Target, a bacterial DUF507 domain-containing protein: MRLTEERVAVLAREICDRLLDEEVIDLEIAESDFRHLIESLIIRDLKVEDEIDEEATAFLLRTKPNLEEGSTEWGIELERKKEDLAVARGYVAF

Starting nanobody: QVQLVESGGGLVQPGGRLRLSCAASGFTSSILLVQWYRQSPGTERELVAAILISDGGADYGDSVKGRFTISRDNAKTTVYLEMNSLKPEDTATYYCSAVTYSSTYWGRGTQVTVSS

Structure prediction before any mutation:
Amino acid sequence: MRLTEERVAVLAREICDRLLDEEVIDLEIAESDFRHLIESLIIRDLKVEDEIDEEATAFLLRTKPNLEEGSTEWGIELERKKEDLAVARGYVAF
Amino acid sequence: QVQLVESGGGLVQPGGRLRLSCAASGFTSSILLVQWYRQSPGTERELVAAILISDGGADYGDSVKGRFTISRDNAKTTVYLEMNSLKPEDTATYYCSAVTYSSTYWGRGTQVTVSS
């Protein structure tokens, strides 16, 4: 994951505080459970992002062995493949 | 491209019913909750209802409790607002919003008019 557990917890607290300040209807949920939910969704999204990145990288290494990792062309092709994989997965935000 | 599209608004008589839909597409971050707001010209937006996507927990503004129901269909990435026993005071533009951990997104709204 790109973020440590500690950083995710700090981010989740900040997000939780912001949402409470935005006058969200008082949901019947304890604040700590809401914060944990936010943490888990952040972690889930980061894992999906990592999986797509790993698959796209493996694809390019396998199919374009002459393309130098880290080059401008690599970056363009990587992002194109990541977009294709995201569409193919049909990411469901719910 | 992130999109929230409201539909289902219209003209209805007092005591009537409508079902609004809010369809989400293009998100690459999980949605924490979806909210319905309403606004009449010259007024501030009023929070009408909210639903947690994870478990369907819902809450309502006092003026609509018992008459409106918010629900979700996760397979269609769509949230609904079923509005019953509609009153002229419910006349407004209804907006859905989707709250992710990073941003809040808004639809363009759908008009609900309740009049004789």

Residues are numbered sequentially along each chain, without an antibody numbering scheme. All structures and binding outcomes here are predictions, unsupported by any affinity measurement.

The site was largely hydrophobic. The nanobody's CDR1 and CDR3 lay against helical target residues, including I15, L37, I38, L41, I42 and D45, while CDR2 reached the target loop running from V24 to I29. The target's last residue, F94, sat among binder I31, I53 and the framework residues N74, T77 and V79. Each variant was made from, and compared with, the current lead, initially the starting nanobody.

## Variant 1: Y101F

Y101F, in CDR3, weakened predicted binding. The tyrosine had rested against target I15, I42 and D45, but with phenylalanine no reliable pose emerged. Only the hydroxyl was removed, which suggests that a polar group was useful beside the acidic D45.

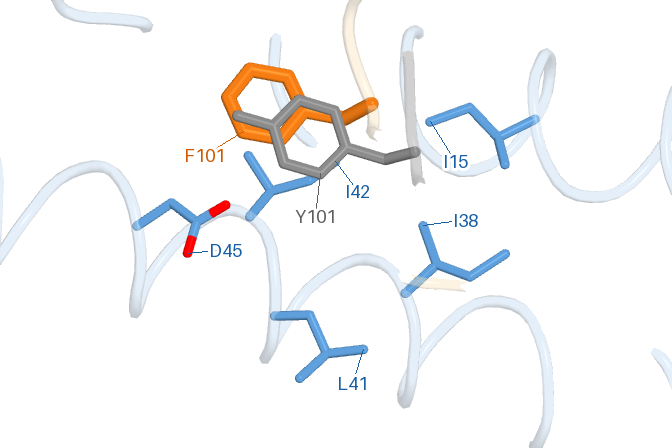
Y101F with target I15, I42 and D45; in the close-ups, the old side chain is gray, the new one orange and target residues blue. Each close-up shows one of several predicted models, with close polar atoms joined by dashes; a bond that most other predictions lack is treated as absent in the text.

## Variant 2: L32P

With L32P in CDR1, predicted binding was much weaker. Leucine had covered target L37, I38 and L41, and the mutant could not be placed with confidence. Proline is shorter and restricts the backbone, so it may have spoiled both the packing and the loop's shape.

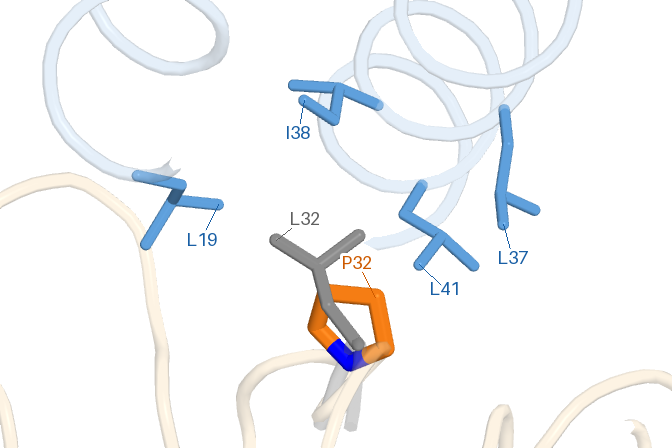
L32P laid onto the earlier pose, with target L37, I38 and L41.

## Variant 3: F27W

The CDR1 mutation F27W left predicted binding about the same. Phenylalanine had touched target A93, whereas the larger tryptophan reached target A86 and Y91. Meanwhile binder I31 lost its packing on target A93, and binder V99 left target L19. Gains and losses apparently cancelled, and F27 was kept.

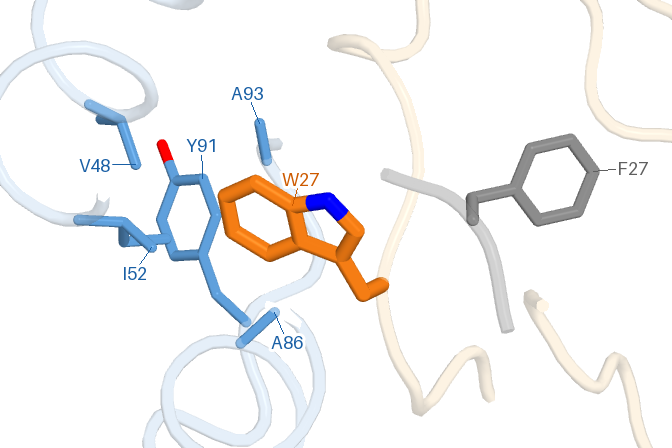
F27W with target A86, Y91 and A93.

## Variant 4: S29M/Y101K

Combining S29M in CDR1 with Y101K in CDR3 gave weaker predicted binding. The serine had only grazed target D45, Y91 and A93, while the tyrosine had packed against target I15, I42 and D45. The pose became uncertain. Lysine might pair with D45 but lacks a ring to cover the isoleucines; still, neither mutation could be blamed individually.

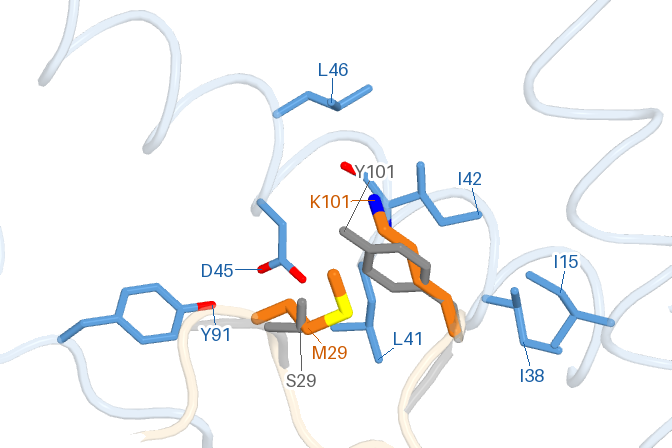
S29M/Y101K laid onto the earlier pose, with target I15, I42, D45 and Y91.

## Variant 5: T28P

Predicted binding weakened with T28P in CDR1. Threonine had made only glancing contact with target D45 and Y91, yet the mutant had no dependable pose. Such light contact explains little; proline may instead have distorted the loop.

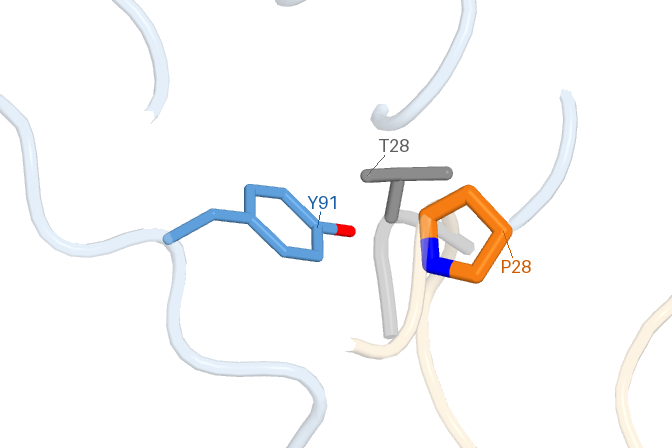
T28P laid onto the earlier pose, with target Y91.

## Variant 6: S29V

S29V, in CDR1, strengthened predicted binding and became the current lead. Like serine, valine merely brushed target D45 and A93, and it no longer reached Y91. Elsewhere, binder Y101 gained target L41, while binder V99 lost target L19. These small changes did not clearly explain the gain, although a β-branched residue may have steadied the loop.

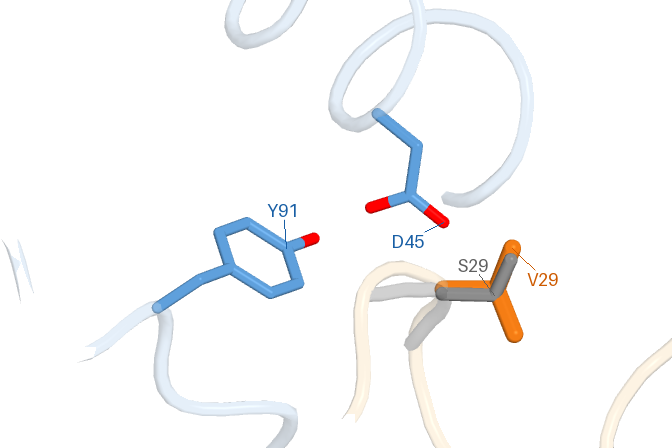
S29V with target D45 and Y91.

## Variant 7: I53M

In CDR2, I53M made predicted binding weaker. Isoleucine had pressed against the ring of target F94, and methionine yielded no convincing pose. Both are hydrophobic, so isoleucine's compact, branched shape probably mattered too.

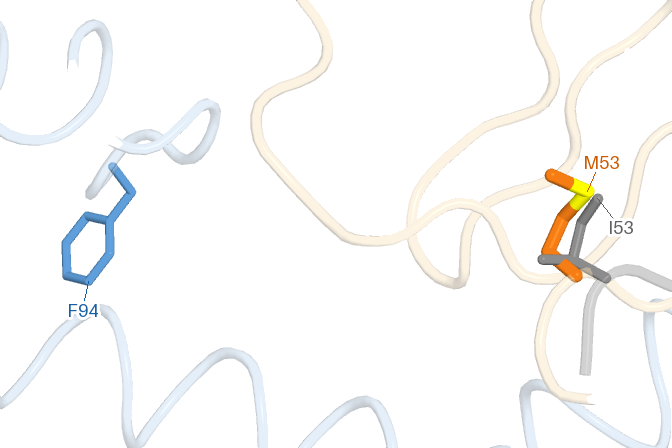
I53M with target F94.

## Variant 8: Y101W

Predicted binding was stronger with Y101W in CDR3, and this variant took over as the current lead. Tyrosine had contacted target I15, L41, I42 and D45, by now also hydrogen-bonding to D45. Tryptophan preserved that bond and exchanged I15 for target L11 and L46. Binder D59 and V99 picked up target I25 and L19, respectively, while binder L52 lost target L27.

Indole offers a broad nonpolar face together with a hydrogen-bond donor. That combination may be what this position needed, since phenylalanine lacked the donor and lysine, tested only alongside another mutation, lacked the ring.

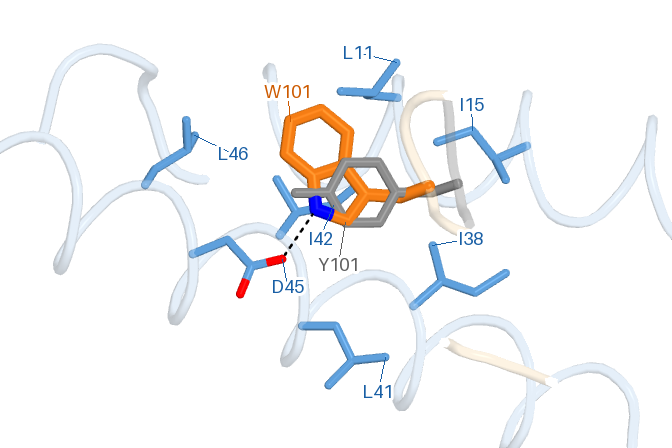
Y101W with target L11, I15, L41, I42, D45 and L46.

## Variant 9: S54F/G57K

The CDR2 pair S54F/G57K produced stronger predicted binding and was carried forward. Serine had touched target L37, whereas phenylalanine spanned target I29, F34 and L37. Glycine had scarcely reached target L27; lysine lay along target I25 and E28 and hydrogen-bonded to the backbone of target D26.

The pose also shifted: binder L52 gained target I25, binder L47 lost it, and binder L32 left target F34 and L37. An aromatic ring plausibly suited the hydrophobic patch, and lysine the acidic loop, but their contributions could not be separated.

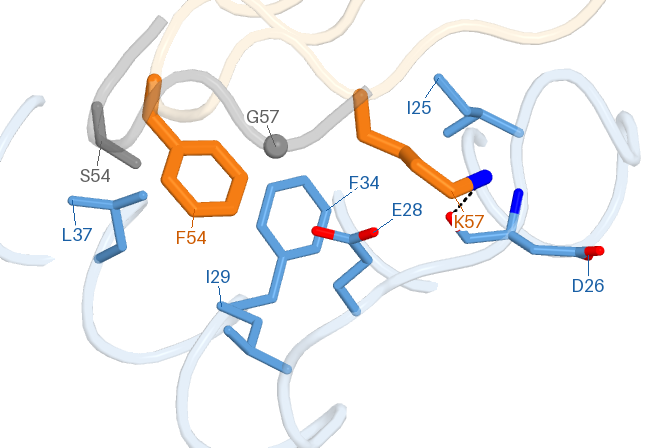
S54F/G57K with target I25, D26, E28, I29, F34 and L37.

## Variant 10: I53R

I53R, in CDR2, weakened predicted binding sharply. Arginine retained isoleucine's contact with target F94, reached target L41 and hydrogen-bonded to the backbone of target A93, but brought its positive charge close to target R44. Binder V34, I51 and R72 now touched target F94, while binder T77 no longer did. Target A93 lost both its packing with binder F27 and its backbone hydrogen bond with binder I31.

Repulsion and rearrangement of the target's tail probably outweighed the new contacts. As with methionine, a long, flexible chain seemed a poor substitute for isoleucine.

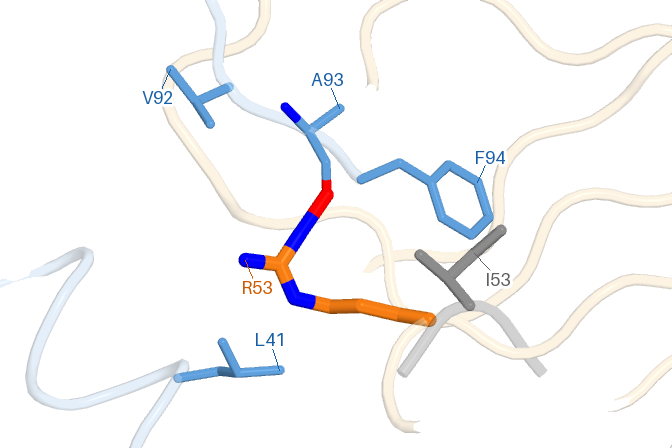
I53R with target L41, A93 and F94.

## Variant 11: F54I

F54I in CDR2 led to weaker predicted binding. Of the phenylalanine's partners, target I29, F34 and L37, isoleucine held only L37. The hydrogen bond from binder K57 to the backbone of target D26 also disappeared. The smaller side chain apparently could not span the patch.

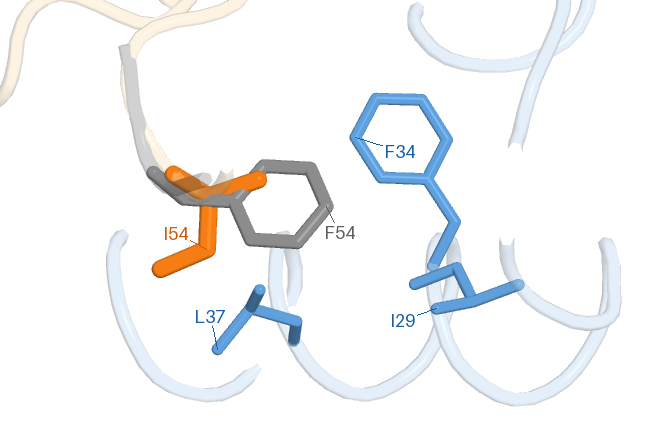
F54I with target I29, F34 and L37.

## Variant 12: F54V

With F54V at the same CDR2 position, predicted binding was also weaker. Valine touched target F34 and L37 but missed I29, and binder K57 again lost its bond to target D26. Both aliphatic replacements thus gave up the same two interactions, suggesting that the ring reached target I29 and helped position the neighboring lysine.

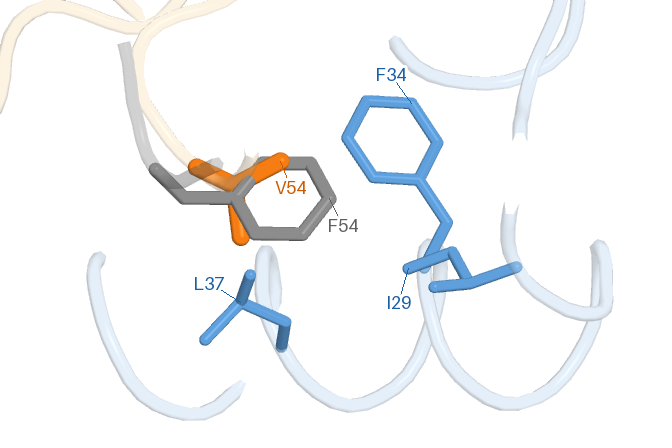
F54V with target I29, F34 and L37.

## Variant 13: G26I

The CDR1 mutation G26I weakened predicted binding. Glycine had made no consistent contact, and isoleucine reached target Y91 and V92. However, binder F27 and I31 both stopped packing against target A93, so the added contact seemed to come at the expense of the existing fit.

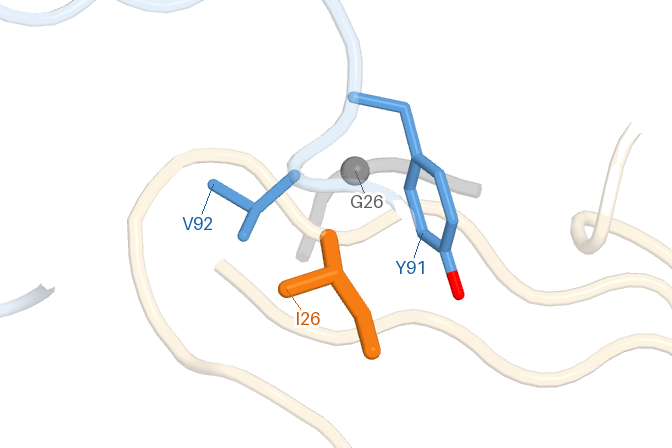
G26I with target Y91 and V92.

## Variant 14: G26Y

Predicted binding was weaker with G26Y in CDR1 as well. Tyrosine found target V87, which glycine had not, but binder I31 lost its packing and backbone hydrogen bond with target A93. Both bulky replacements disturbed contacts with A93, perhaps because the loop depended on glycine's small size or backbone freedom.

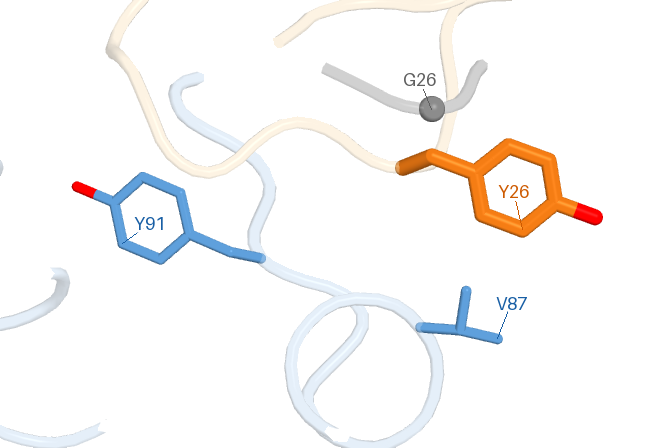
G26Y with target V87 and Y91.

## Variant 15: V29F/S30E

Together, V29F/S30E in CDR1 made predicted binding far weaker. In the current lead, valine packed against target D45, while serine touched target L41 and hydrogen-bonded to target R44 and D45, also engaging D45 through a backbone bond. The double mutant had no trustworthy pose. Glutamate may have repelled D45, or phenylalanine may have crowded the site; the pair did not distinguish these causes.

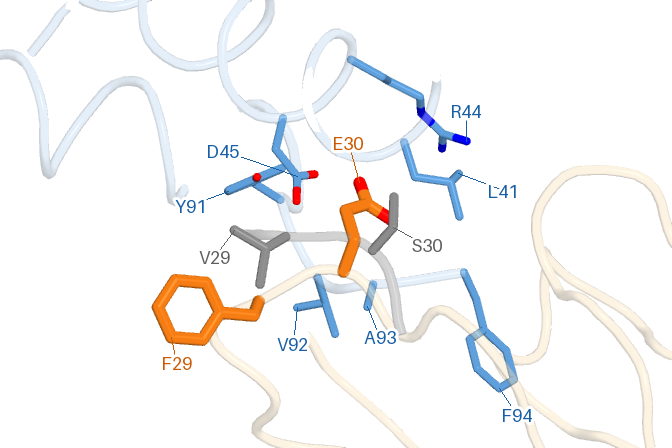
V29F/S30E with target L41, R44 and D45.

## Variant 16: K57H

K57H, in CDR2, made little difference to predicted binding. Histidine reproduced lysine's packing on target I25 and E28 and its hydrogen bond to the D26 backbone. Binder D59 gained a bond to that backbone too, and binder L33 reached target I25. Because histidine is mostly neutral, a full positive charge appeared unnecessary in this setting. K57 was retained.

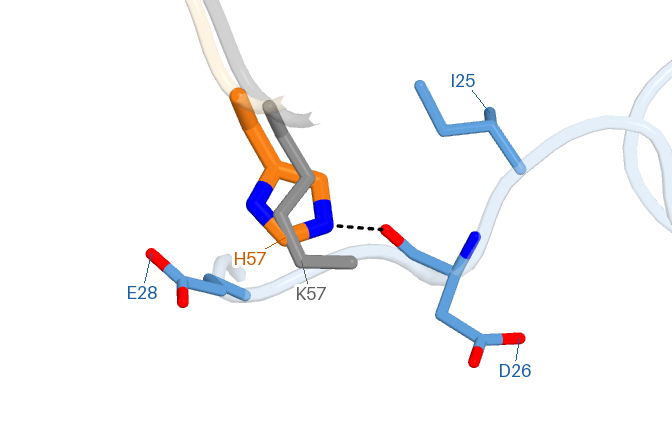
K57H with target I25, D26 and E28.

## Variant 17: D59I

With D59I in CDR2, predicted binding grew stronger, giving a new current lead. Aspartate had touched target I25 while sitting close to the like charge of target D26. Isoleucine packed across target V24, I25 and D26, and binder L33 gained target I25. Binder K57 exchanged its backbone hydrogen bond for packing and a salt bridge with target D26. Relief of repulsion and better nonpolar coverage probably both contributed.

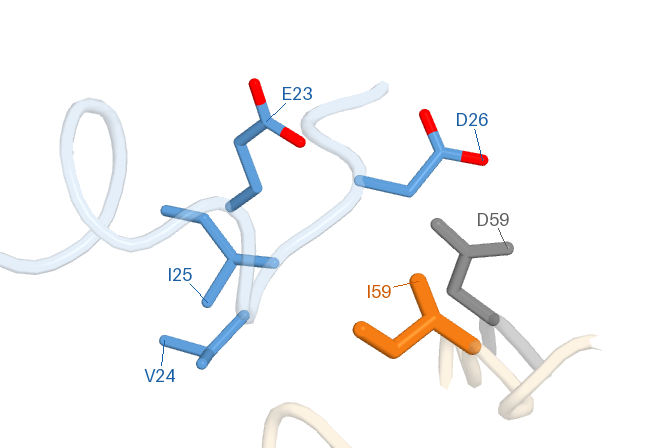
D59I with target V24, I25 and D26.

## What the target favored

The best design overall carried S29V/S54F/G57K/D59I/Y101W. Its predicted binding was much stronger than the starting nanobody's, and its interface was modelled with confidence.

Final nanobody: QVQLVESGGGLVQPGGRLRLSCAASGFTVSILLVQWYRQSPGTERELVAAILIFDGKAIYGDSVKGRFTISRDNAKTTVYLEMNSLKPEDTATYYCSAVTWSSTYWGRGTQVTVSS

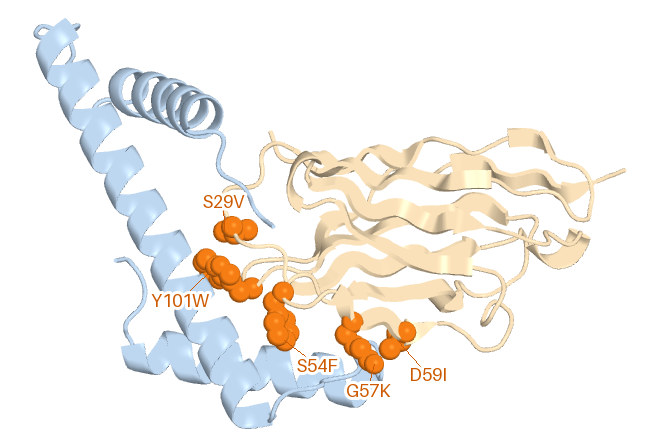
The final complex, with the target pale blue, the binder pale orange and side chains that differ from the start as orange spheres.

On the target's helices, the predictions favored a large aromatic with a donor at binder position 101, where tryptophan covered target L11, I42 and L46 and hydrogen-bonded to D45. Binder S30 supplied small-scale polar contacts to target R44 and D45, with valine beside it at 29 and leucine at 32 against target I38. At the target's tail, they favored compact isoleucine at binder 53 against F94, and an intact backbone bond between binder I31 and target A93.

Toward the target's acidic loop, the predictions favored phenylalanine at binder 54 across target I29, F34 and L37, a donor such as lysine or histidine at 57, and nonpolar isoleucine at 59 over target V24 and I25. In the final model, binder K57 formed salt bridges with target D26 and E28.

They disfavored proline at binder 28 or 32, bulk at 26, long flexible chains at 53, smaller aliphatic residues at 54, the V29F/S30E pair, and like charges near target D26 or R44. New contacts tended not to help when they loosened the binder's hold on target A93.